# A nanobody against an Undibacterium immunity protein

Target, immunity protein 10 of a polymorphic toxin system from Undibacterium: MIIQFSASEAAMDTEYETVTTGVTNGEEYLLFQRHEIHGDEDDTGVYIEYQDQCQAGENIVASVSLSRNLLTVILAAPLYQRKEISSFEICLNISDAQFTALRQGLEFTFWDRMDQLLIVE

Starting nanobody (VHH): QVQLVESGGGLVQAGDSLRLSCAASGRTSSIVTMAWFRQAPGKEREFVAAIRWFFGIPYYADSVRGRFTISKDNAKNTVNLRMNSLKSEDTAIYYCAALVKYEPADPSDPEEYDYWGQGTQVTVSS

The site is mostly strands, with adjoining loops. The binder's CDR2 lies across the target surface around T20, Y29 and L31, CDR3 meets the stretch from target D52 to A56, and CDR1 reaches target Y16. Numbering is sequential along each chain.

All structures and binding effects here are computed, and none has been tested experimentally. Each round alters the current lead, the best design so far.

## Round 1

The binder changes I to L at position 31, F to G at 54 and I to V at 57. I31 has no regular partner, F54 covers target A11, D13, T20, T21 and L31, and I57 meets target G26 and Y29. The variant should, by prediction, bind far less tightly than the current lead. No reliable complex emerges. Losing the broad ring at 54 is a plausible cause, though not isolated.

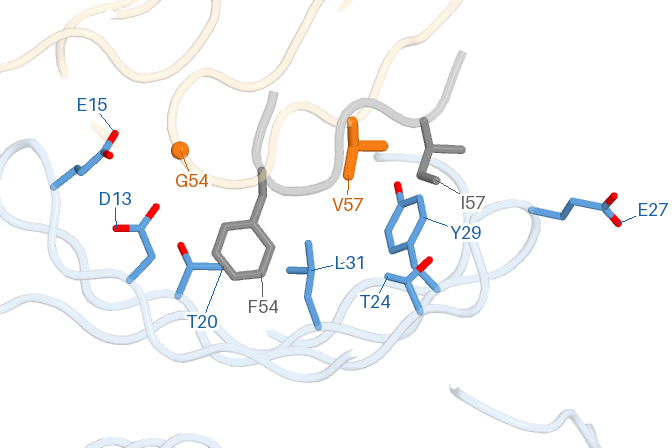
F to G at 54 and I to V at 57 near target T20, Y29 and L31, with old side chains gray, new ones orange and target residues blue. In every panel, a dashed line is a polar contact in that particular model; a bond that most other predictions lack is treated as absent in the text.

## Round 2

The changes are T to L at position 33, F to V at 55 and P to R at 107. T33 hydrogen-bonds to target Q53, F55 rests on target E9, G22 to T24 and Y29, and P107 touches target D52. This form is predicted to grip much less tightly. Its placement is uncertain; the lost hydroxyl or ring could be responsible.

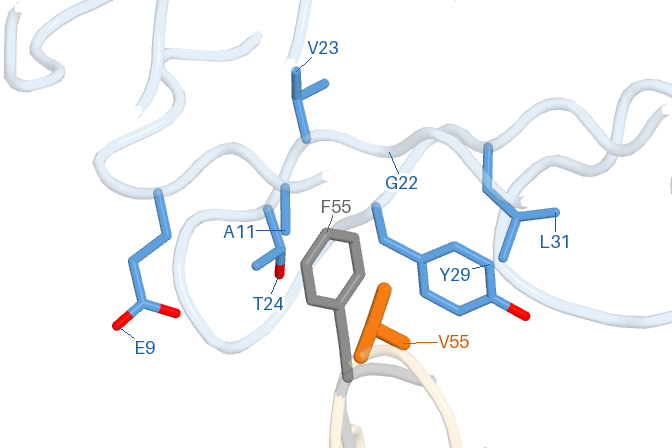
F to V at 55 near target G22, V23, T24 and Y29.

## Round 3

The change is W to R at position 53, where tryptophan makes no lasting target contact. The computed outcome is a loss. Arginine forms a salt bridge with target E15, and binder F55 gains target A11, so contacts do not explain the result. Tryptophan may support the loop's shape.

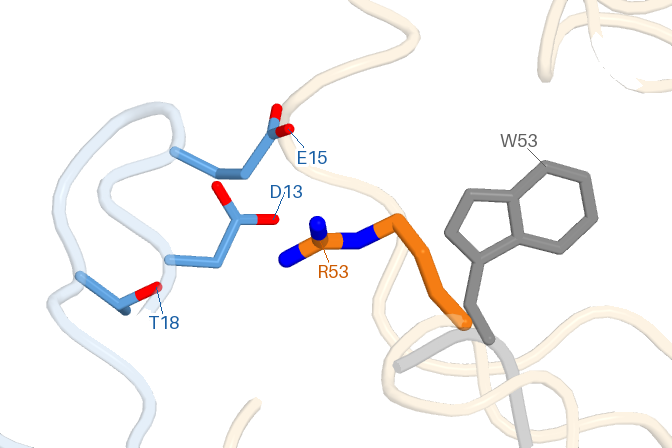
W to R at 53 near target D13, E15 and T18.

## Round 4

The changes are F to S at position 54, K to L at 101 and P to Y at 104. F54 covers the patch around target T20, K101 grazes target Q53, and P104 sits against target A56 and Y80. The prediction is a much worse binder. No dependable arrangement appears, perhaps because serine cannot fill the ring's place or CDR3 needs its rigid proline.

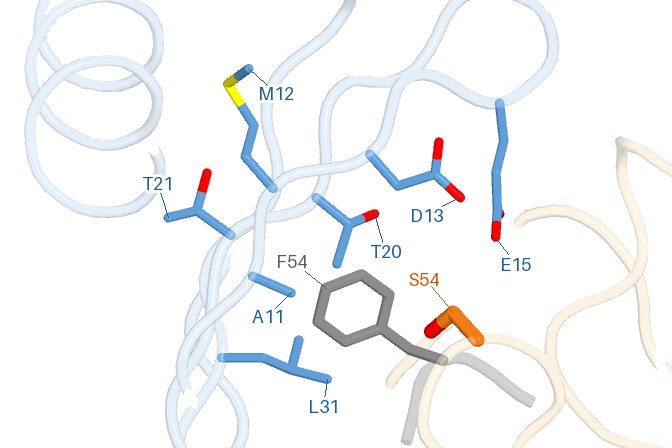
F to S at 54 near target A11, T20 and L31, with the variant laid onto the earlier pose.

## Round 5

The changes are I to A at position 57, which touches target G26 and Y29, and K to N at 101, which brushes target Q53. The modeled interface binds far worse. The complex cannot be placed reliably. Alanine may be too short to cover target Y29, but either change could contribute.

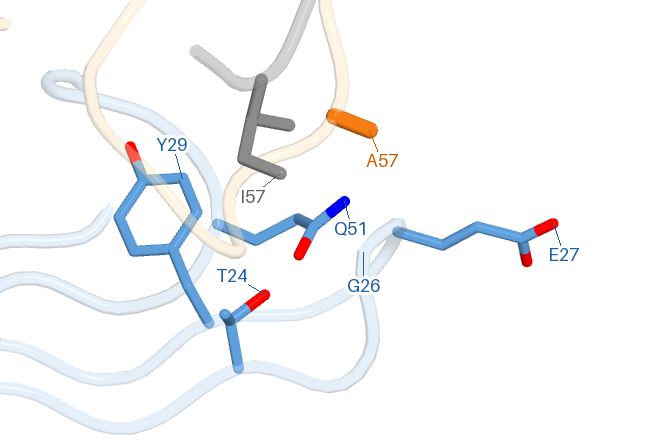
I to A at 57 near target G26 and Y29, with the variant laid onto the earlier pose.

## Round 6

The changes are E to R at position 103, A to V at 105 and P to R at 107. E103 skims target Y47 and Q53, A105 forms backbone hydrogen bonds with target Q53 and C54, and P107 touches target D52. As modeled, the combination enhances binding and becomes the current lead.

R107 makes a salt bridge with target D52, while R103 and V105 keep their predecessors' contacts and binder D106 leaves target C54. Added positive charge probably suits this acidic surface, though credit cannot be divided.

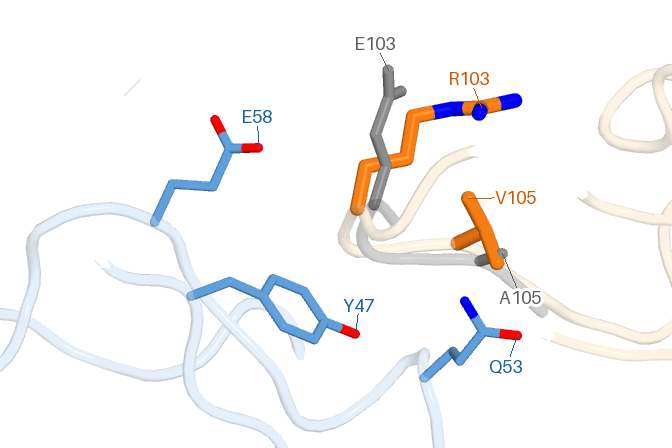
A to V at 105 and E to R at 103 near target Y47, Q53 and E58.

## Round 7

The changes are F to G at position 55, R to E at 103 and V to A at 105. F55 covers target G22 to T24 and Y29, R103 grazes target Y47 and Q53, and V105 pairs with the target backbone. Predicted binding is far weaker than the current lead's. No credible complex results. Since the starting design docks with E103 and A105, the missing ring is the likeliest cause.

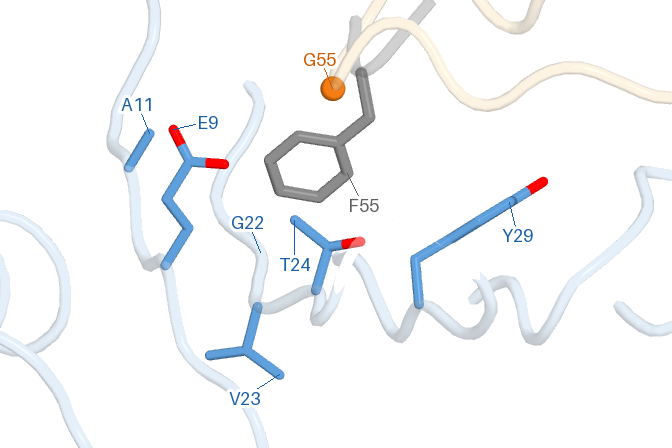
F to G at 55 near target G22, V23, T24 and Y29.

## Round 8

The changes are F to H at position 54, I to K at 57 and Y to W at 102. F54 covers the target's T20 patch, and I57 touches target Y29. Y102 contacts target T18, Q33 and Y47 and hydrogen-bonds to the H35 backbone. The computed grip is much looser. The orientation is unresolved, plausibly because two hydrophobic contacts turn polar and a hydroxyl disappears.

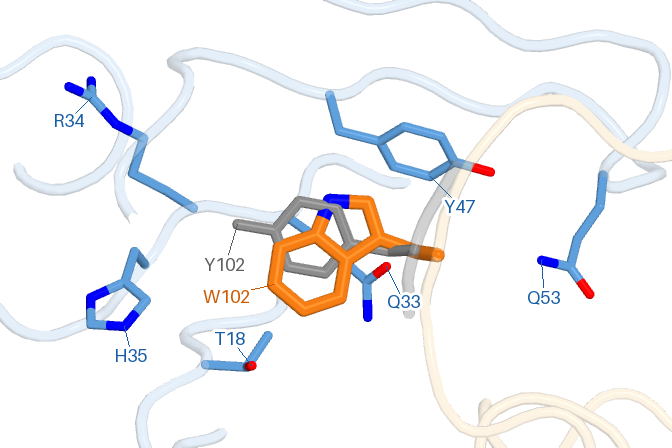
Y to W at 102 near target T18, Q33, H35 and Y47.

## Round 9

The change is M to V at position 34, which has no stable target contact. The predicted result is a loss. Valine has none either, but binder R52 loses its hydrogen bond to target Q33. This position usually faces the nanobody core, so altered internal packing may shift the loops.

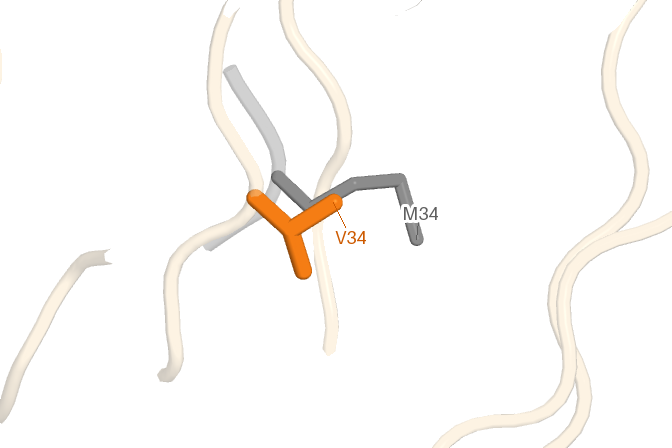
M to V at 34, with no target residue close enough to draw.

## Round 10

The changes are R to K at position 52, I to V at 57 and L to F at 99. R52 hydrogen-bonds to target Q33 and forms a salt bridge with E49; I57 touches target Y29, and L99 brushes target Q53. The model indicates a much poorer binder.

K52 keeps the bridge but exchanges target Q33 for Q53 and Y29. V57 and F99 retain the old contacts, while binder Y102 loses target T18 and H35. Lysine may be unable to reproduce arginine's branched hydrogen bonding.

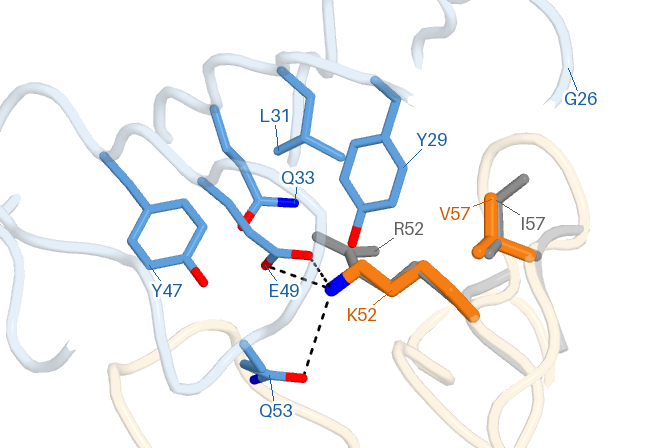
R to K at 52 and I to V at 57 near target Y29, Q33 and E49.

## Round 11

The change is I to F at position 57, where isoleucine touches target Y29. The interface is expected to bind better, making this the current lead. Phenylalanine keeps that contact and extends to target G26 and E27. Its flat ring probably fits well against this loop, where glycine leaves room.

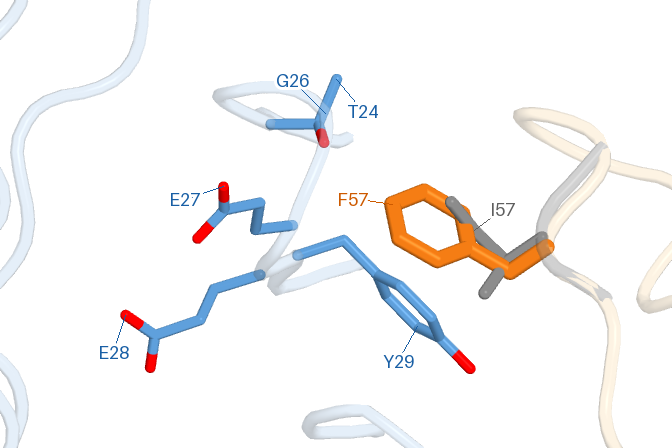
I to F at 57 near target G26, E27 and Y29.

## Round 12

The changes are R to V at position 27, which rests on target Y16, and S to G at 29, which touches target E15. In the model the pair enhances binding, and both are carried forward. V27 keeps target Y16, G29 only grazes it, and binder P104 loses target Y47. These contacts do not explain the gain; CDR1 may settle more comfortably.

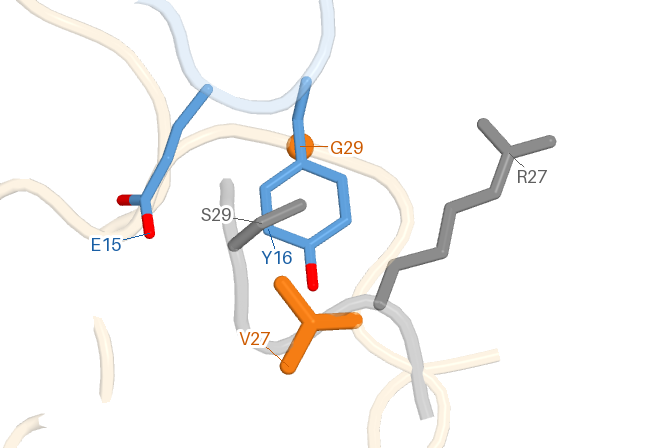
R to V at 27 and S to G at 29 near target E15 and Y16.

## Round 13

The change is R to I at position 103, whose backbone hydrogen-bonds to target Q53. The variant is predicted to bind less tightly than the current lead. That bond survives, and binder S30 and F55 even gain contacts. The cost may be lost attraction to nearby acids such as target E58.

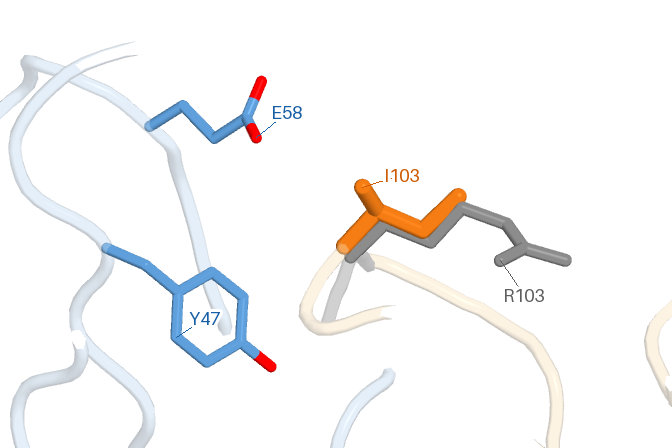
R to I at 103 near target Y47 and E58.

## Round 14

The changes are Y to I at position 59 and L to Q at 99. Y59 hydrogen-bonds to target Y29 and the Q51 backbone, while L99 skims target Q53. This form has a weaker predicted grip. I59 merely brushes target D52, and Q99 hydrogen-bonds to target Q53. The new bond probably cannot repay the loss of tyrosine's hydroxyl.

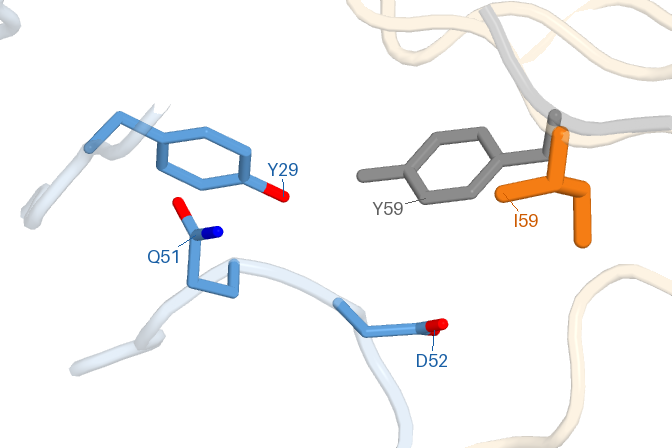
Y to I at 59 near target Y29, Q51 and D52.

## Round 15

The change is F to T at position 54, whose ring spans target A11, D13, T20, T21 and L31. The modeled outcome is a loss. Threonine holds only target T20 and L31, and small gains elsewhere do not compensate. This isolated change suggests that the patch needs a broad hydrophobic face, consistent with the glycine, serine and histidine variants.

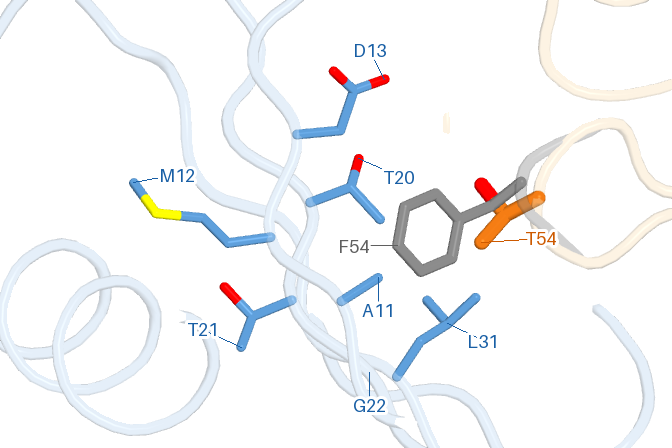
F to T at 54 near target A11, D13, T20, T21 and L31.

## Round 16

The changes are G to S at position 29, R to M at 52 and Y to D at 102. G29 grazes target Y16, R52 engages target Q33 and E49, and Y102 lies against target T18, Q33, R34 and Y47 while bonding to H35. A far worse binder is predicted.

M52 touches only target Y29, and S29 and D102 make glancing contacts. Losing the salt bridge and ring while placing an acid near target E58 probably accounts for this.

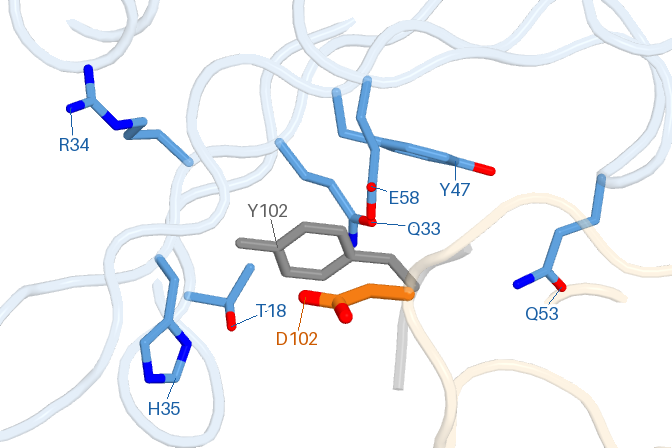
Y to D at 102 near target Q33, H35, Y47 and E58.

## Round 17

The change is G to L at position 29, which lightly touches target Y16. The computed interface binds about the same, so the current lead stays. Leucine also just brushes that residue, suggesting that its bulk finds little to fill.

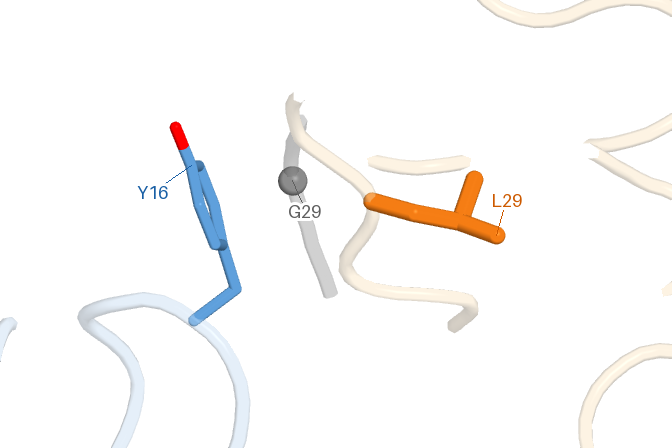
G to L at 29 near target Y16.

## Round 18

The changes are L to P at position 99, which grazes target Q53, and R to S at 103, whose backbone bonds to it. As modeled, they severely impair binding. P99 loses contact, and S103 touches target Q53 without the bond. Binder Y102 loses target R34 and H35, and V105 loses its backbone bond to target Q53. Proline may distort CDR3, compounding the lost charge.

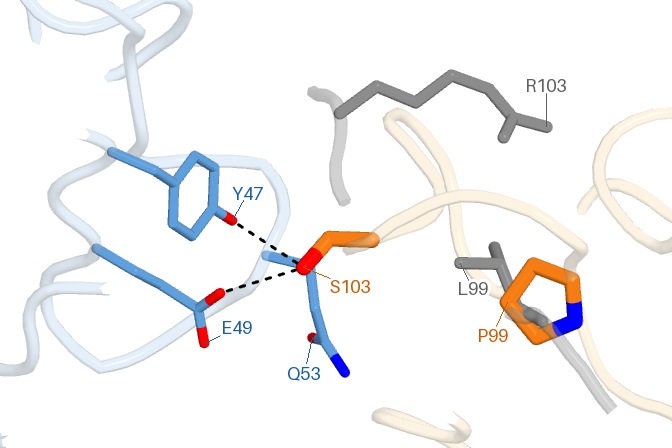
R to S at 103 and L to P at 99 near target Y47, E49 and Q53, with the old binder laid onto the new pose.

## What this target wants

The best design comes from round 12: QVQLVESGGGLVQAGDSLRLSCAASGVTGSIVTMAWFRQAPGKEREFVAAIRWFFGFPYYADSVRGRFTISKDNAKNTVNLRMNSLKSEDTAIYYCAALVKYRPVDRSDPEEYDYWGQGTQVTVSS

It carries V27, G29, F57, R103, V105 and R107, and is predicted to bind far better than the start, with a confidently modeled interface.

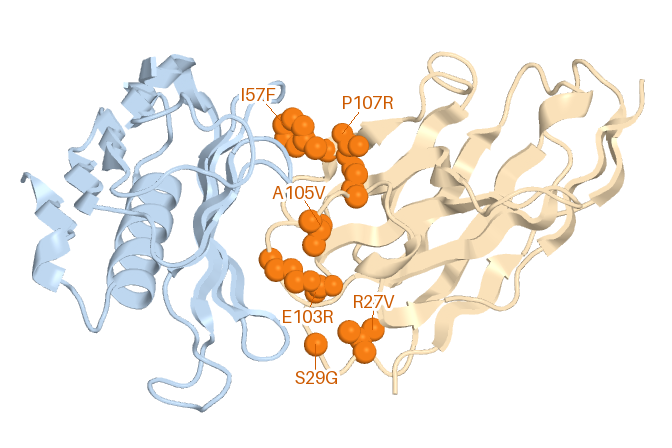
The final complex, with target pale blue, binder pale orange and side chains that differ from the start as orange spheres.

The predictions favor an aromatic CDR2: binder F54 over target T20 and L31, F55 along target G22 to T24, and F57 against target G26, E27 and Y29. Single changes support the rings at 54 and 57, while the evidence for 55 comes from combinations.

They also favor keeping the polar anchors, binder R52 at target Q33 and E49, and the hydroxyls of binder T33, Y59 and Y102. CDR3 fares best with arginine at 103 and 107, facing acidic target surface, and with the backbone at 105 paired to target Q53 and C54. In CDR1, valine serves at 27, and position 29 accepts glycine or leucine.

The models argue against shrinking the rings, making CDR3 more acidic or introducing proline at 99. Binder M34 and W53 are best retained despite lacking regular target contacts, and a new salt bridge alone does not ensure a predicted gain.